Designing a minibinder against NusB

The target is the bacterial transcription antitermination protein NusB: MSGSSRHLARRAAIQALYQWEMTQQPRLEIEKYFLADDRLKKTDNAYFQELIREIPRLVEDIDSSLLPYIDRDIALIDPIEKAVLRLAAYELIHHAEIPYRVVLNEAIELSRTYGSDNGYRFVNGILDKMGAEVRSIEAAANQ

The starting binder is: MEKKKMTEEEFLEIYKEYAKQGTERALAFGLYEALKLTANPDEAEDVFFKFLKKWKKEQKKKQ

All structures and outcomes here are computed predictions, and none has been tested by experiment.

What happens when the binder's glutamate 45 is changed to aspartate? Predicted binding is much weaker. Glu45, on the third helix, forms a salt bridge with the target's Arg39, and the mutant has no reliable placement on NusB. Aspartate keeps the charge but is one carbon shorter, so reach may matter here.

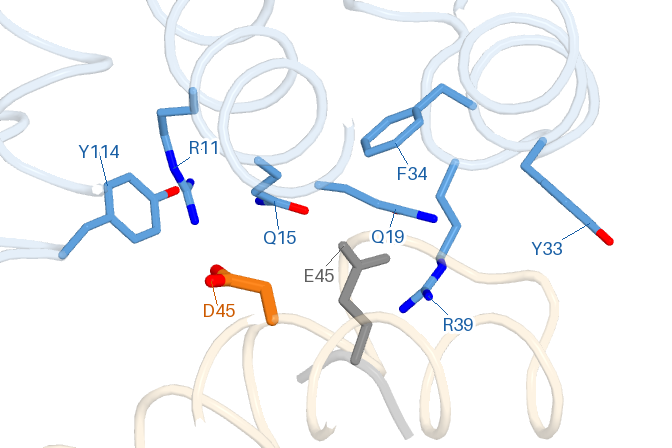
Glutamate 45 to aspartate near the target's Gln19, Phe34 and Arg39, with the old side chain gray, the new one orange and target residues blue. The close-ups each come from a single predicted structure, whose polar contacts are dashed; the discussion ignores those that don't recur across predictions.

How does the starting binder respond to phenylalanine 49 to valine, leucine 52 to valine and lysine 57 to arginine? The set is predicted to be very harmful, leaving the binding position uncertain. Phe49 ordinarily nestles among the target's Gln15, Tyr18, Ile80 and Tyr114, Leu52 leans on its Tyr18, and Lys57 only grazes its Asp117. Valines probably underfill this largely hydrophobic patch.

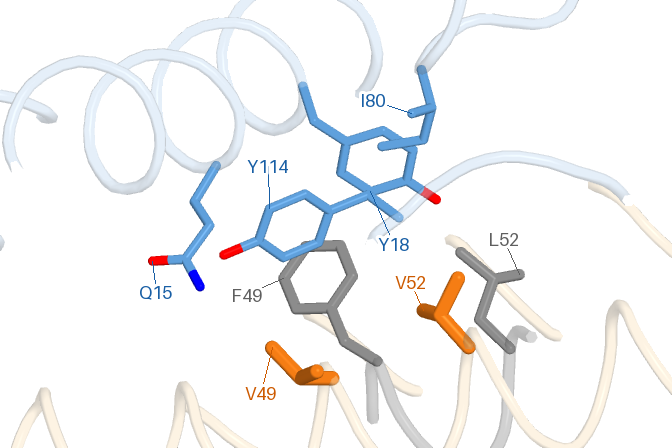
Phenylalanine 49 and leucine 52 to valine, overlaid on the earlier pose, near the target's Tyr18, Ile80 and Tyr114.

What about tyrosine 32 to arginine, lysine 56 to tyrosine and lysine 57 to tryptophan? Modelled binding weakens sharply, and no dependable complex emerges. Tyr32 and Lys57 make only slight contacts, but Lys56 pairs with the target's Asp78. Replacing lysines with bulky rings beside acidic residues is one plausible cause.

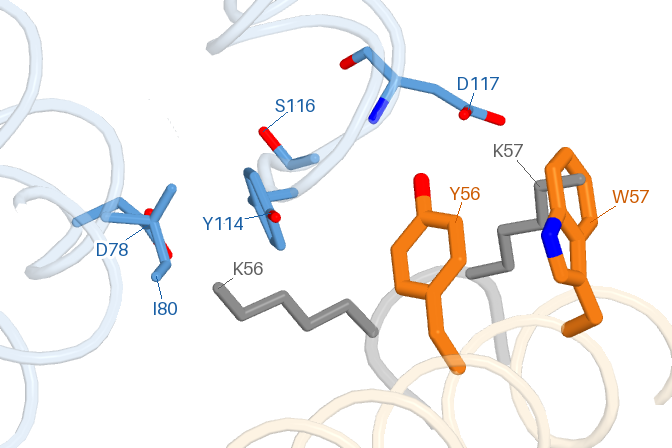
Lysine 56 to tyrosine and lysine 57 to tryptophan, overlaid on the earlier pose, near the target's Asp78 and Asp117.

How does a design fare with glutamate 24 to proline, arginine 25 to threonine and tyrosine 32 to lysine? Predicted binding is far weaker, again without a trustworthy placement. On the second helix, Glu24 hydrogen-bonds to the target's Tyr18, and Arg25 to the backbone of its Met22. Proline cannot make the former bond, and threonine may be too short for the latter.

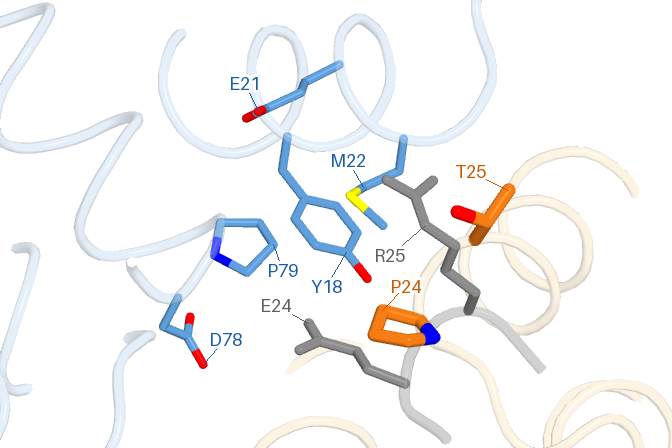
Glutamate 24 to proline and arginine 25 to threonine near the target's Tyr18 and Met22.

What does tyrosine 32 to lysine do alone? Predicted binding is much stronger, and this design becomes the current lead. Tyr32 merely brushes the target's Gln19, whereas Lys32 lies against its Gln25. The binder's Arg25 also gains a hydrogen bond to the backbone of the target's Glu21, and Phe29 meets the target's Thr23. A flexible side chain may let the helix seat better. The previous design's loss therefore probably comes from its other mutations.

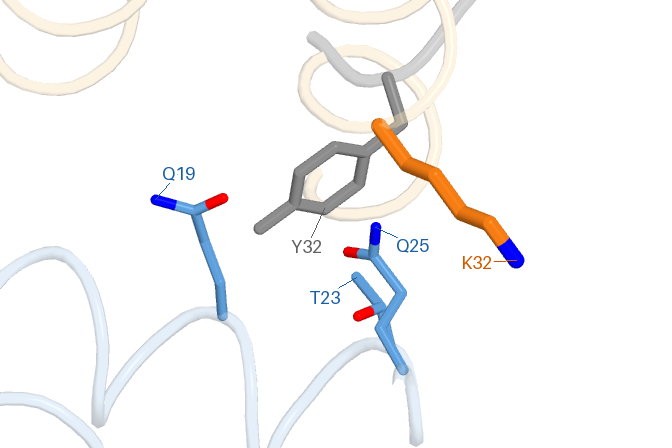
Tyrosine 32 to lysine near the target's Gln19, Thr23 and Gln25.

What follows from aspartate 42 to glutamate in the current lead? The mutation is predicted to be harmless but brings no gain, and it is not kept. The salt bridge to the target's Arg39 goes, while the binder's backbone gains a hydrogen bond to the target's Asp37 and Leu52 reaches the target's Ile80. These changes may offset each other.

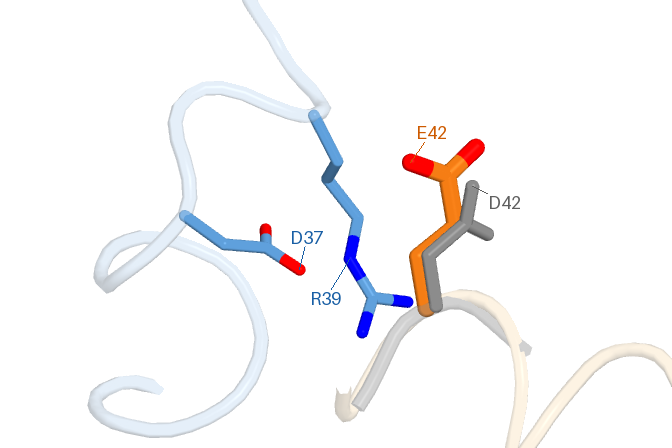
Aspartate 42 to glutamate near the target's Asp37 and Arg39.

And glutamate 24 to glutamine, glutamate 45 to leucine and lysine 57 to valine? Together they are predicted to be very harmful. Gln24 keeps its hydrogen bond and removes a negative charge near the target's Asp78. In the current lead, however, Glu45 hydrogen-bonds to the target's Gln19 and Lys57 forms a salt bridge with its Asp117. The hydrophobic replacements lose both, which may explain the drop.

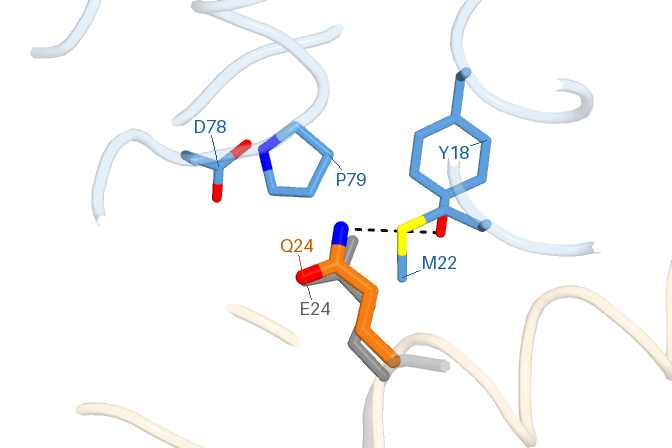
Glutamate 24 to glutamine near the target's Tyr18, Met22 and Asp78.

What is the effect of lysine 53 to histidine? Predicted binding is far weaker. Lys53 donates a hydrogen bond to the backbone of the target's Arg112, while His53 only skims its Gly115 and Asp117. A long, positive side chain seems needed to reach that backbone oxygen.

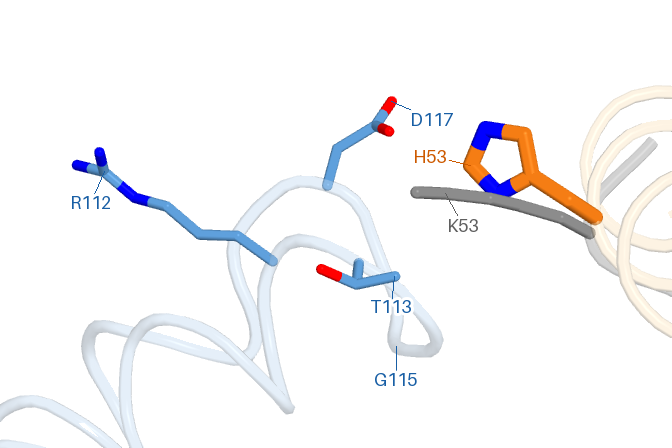
Lysine 53 to histidine near the target's Arg112, Gly115 and Asp117.

How do glutamate 24 to arginine, glutamate 45 to isoleucine and leucine 52 to valine work together? Expected binding falls steeply, and the binder's position becomes unclear. All the original residues contact the target, Glu24 and Leu52 at its Tyr18 and Glu45 at its Gln19 and Phe34, so no single mutation can be blamed.

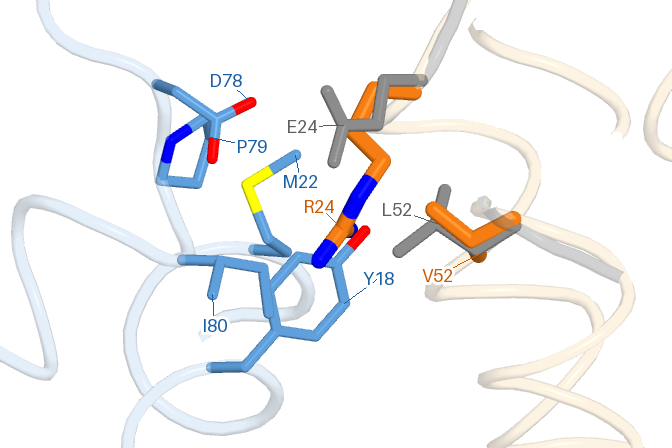
Glutamate 24 to arginine and leucine 52 to valine, overlaid on the earlier pose, near the target's Tyr18.

What comes of lysine 3 to methionine, phenylalanine 29 to aspartate and lysine 32 to leucine? This design is predicted to bind much more weakly. Met3 loses a faint contact with the target's Tyr33, and Asp29 scarcely reaches its Thr23. Leu32 still meets the target's Gln25 and adds its Tyr33, so the contacts do not readily explain so large a loss.

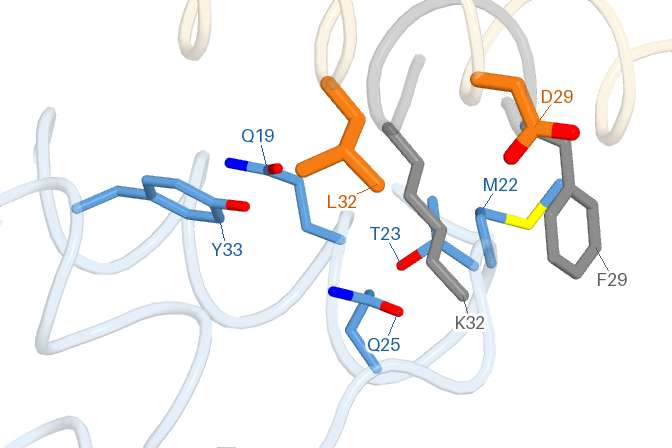
Lysine 32 to leucine and phenylalanine 29 to aspartate near the target's Thr23, Gln25 and Tyr33.

What about leucine 35 to tyrosine, aspartate 42 to tryptophan and aspartate 46 to arginine? Predicted binding is weaker. Tyr35 adds contact with the target's Gln19, and Trp42 spreads over its Asp37, Arg39 and Leu40. But the salt bridge to Arg39 disappears, Arg46 finds no lasting partner, and the binder's Glu45 loses its bond to Gln19. Extra bulk apparently does not repay the lost polar contacts.

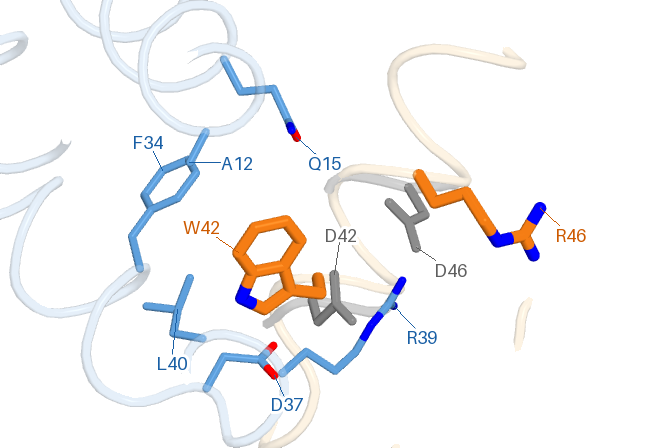
Aspartate 42 to tryptophan and aspartate 46 to arginine near the target's Asp37, Arg39 and Leu40.

How does the binder take glutamate 24 to aspartate, phenylalanine 29 to isoleucine and leucine 52 to tyrosine? The combination is predicted to be severely harmful, with no credible docked arrangement. Glu24 and Leu52 both touch the target's Tyr18, so shortening one and enlarging the other may spoil the fit around that ring.

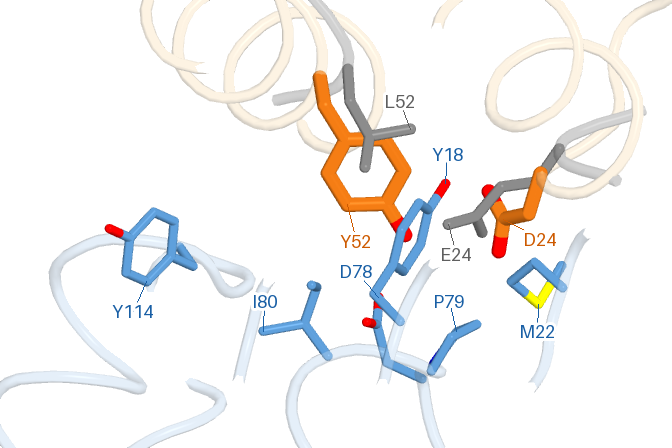
Glutamate 24 to aspartate and leucine 52 to tyrosine near the target's Tyr18, Pro79 and Ile80.

What happens with phenylalanine 29 to glutamate, glutamate 45 to tyrosine and lysine 54 to glutamate? They are predicted to be very helpful, and all three enter the current lead. Tyr45 keeps the hydrogen bond to the target's Gln19 and the contact with its Phe34, and also covers its Gln15 and Tyr33. Glu29 makes only glancing contacts, and position 54 has no consistent target partner before or after. A ring with a polar tip is the likeliest source of the gain, though it is not tested alone.

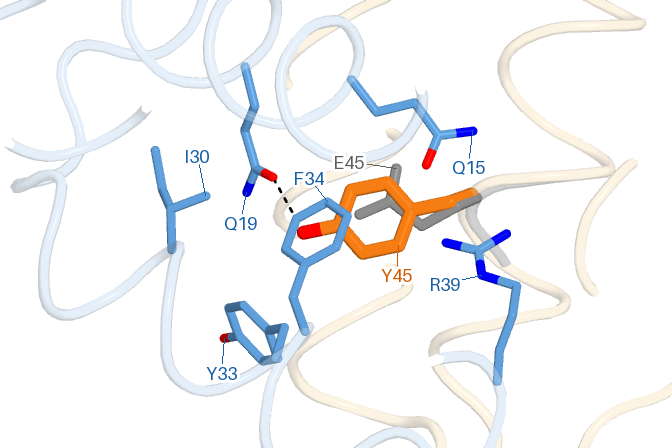
Glutamate 45 to tyrosine near the target's Gln15, Gln19, Tyr33 and Phe34.

What do phenylalanine 11 to leucine, glutamate 29 to phenylalanine and tyrosine 45 to glutamate do? Predicted binding is weaker than in the current lead. Position 11 stays off the interface and Phe29 regains the target's Thr23, but Glu45 gives up its Gln15 and Tyr33. This supports a role for Tyr45 without isolating it.

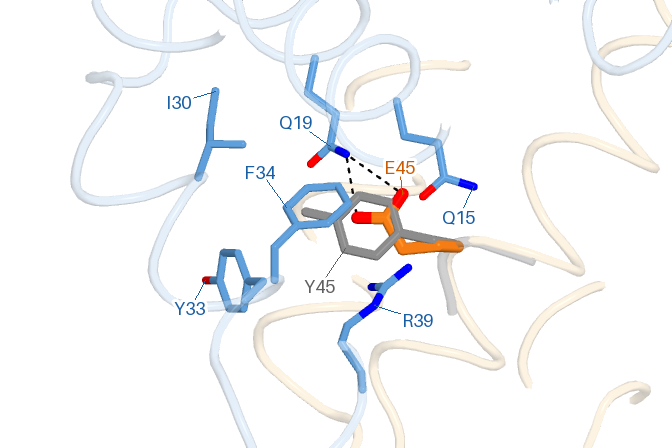
Tyrosine 45 to glutamate near the target's Gln15, Gln19, Tyr33 and Phe34.

How does glutamate 24 to isoleucine turn out? Modelled binding is far weaker. Ile24 still touches the target's Met22 and Pro79 but loses its Tyr18, hydrogen bond included. The binder's Arg25 also loses its bond to the backbone of the target's Glu21. Glu24 seems to help position this end of the helix.

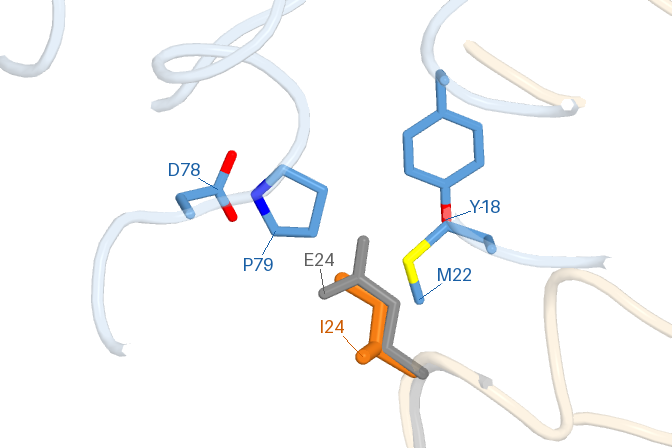
Glutamate 24 to isoleucine near the target's Tyr18, Met22 and Pro79.

And phenylalanine 48 to valine? This mutation is predicted to be harmful. Phe48 rests against the target's Tyr18, which Val48 appears too small to reach, and the binder's Leu52 slips away from the target's Ile80.

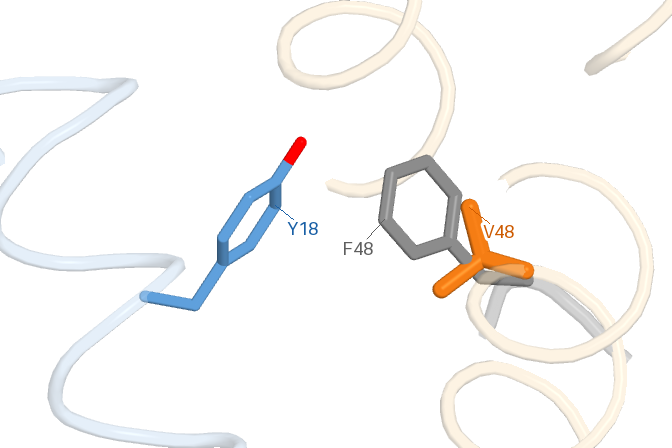
Phenylalanine 48 to valine near the target's Tyr18.

What does leucine 35 to phenylalanine bring? Predicted binding is much weaker. Phe35 keeps the target's Tyr33 and adds its Gln19, but the binder's Tyr45 loses Tyr33, and Leu52 loses the target's Ile80. The ring probably crowds its neighbours, which would also fit the earlier design carrying Tyr35.

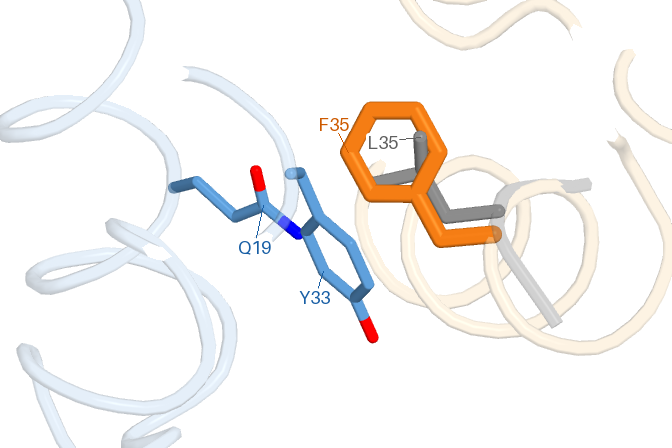
Leucine 35 to phenylalanine near the target's Gln19 and Tyr33.

What results from glutamate 24 to glutamine, phenylalanine 49 to methionine and lysine 57 to arginine? The set is predicted to be very harmful. Arg57 preserves the salt bridge to the target's Asp117, but Met49 no longer reaches its Tyr18 or Ile80. Gln24 still hydrogen-bonds to Tyr18 but lies less closely against it, and the binder's Arg25 loses its bond to the target's Glu21. A looser fit around Tyr18 is a likely cause.

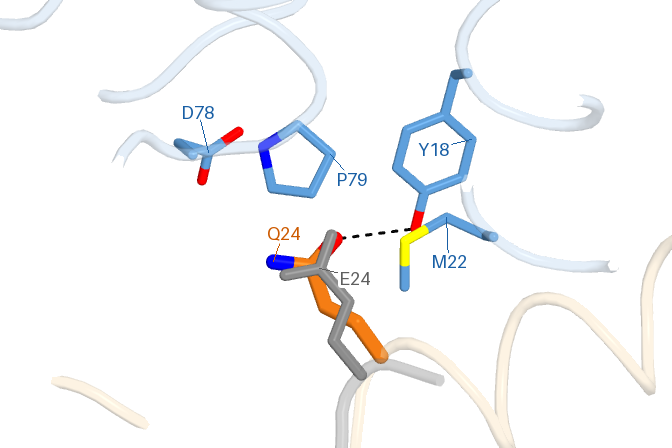
Glutamate 24 to glutamine near the target's Tyr18, Met22 and Pro79.

The best design overall carries phenylalanine 29 to glutamate, tyrosine 32 to lysine, glutamate 45 to tyrosine and lysine 54 to glutamate. Its interface is modelled with confidence, and its predicted binding is much stronger than the starting binder's.

Its sequence is: MEKKKMTEEEFLEIYKEYAKQGTERALAEGLKEALKLTANPDEAYDVFFKFLKEWKKEQKKKQ

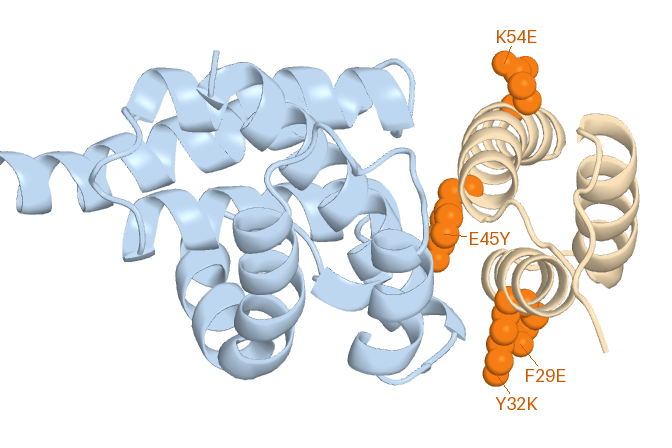
The whole final complex, with the target pale blue, the binder pale orange and side chains that differ from the start as orange spheres.

For NusB, the predictions favor surrounding the target's Tyr18 and Ile80 with the binder's Phe48, Phe49 and Leu52, while Glu24 hydrogen-bonds to Tyr18. They favor a hydrogen-bonding ring at binder position 45, facing the target's Gln19, Tyr33 and Phe34, with leucine beside it at 35 and lysine rather than tyrosine at 32. Long, positive side chains suit the edges: the binder's Arg25 and Lys53 reach target backbone oxygens, and Lys56 and Lys57 pair with the target's Asp78 and Asp117. Acidic residues at binder positions 42 and 46 complement the target's Arg39.

The predictions argue against shrinking the hydrophobic side chains around the target's Tyr18, putting a ring at binder position 35, or replacing Lys53 with histidine. They also favor keeping Glu24 despite the like charge of the target's nearby Asp78, since every design that replaces it has much weaker predicted binding, although only isoleucine is tested alone.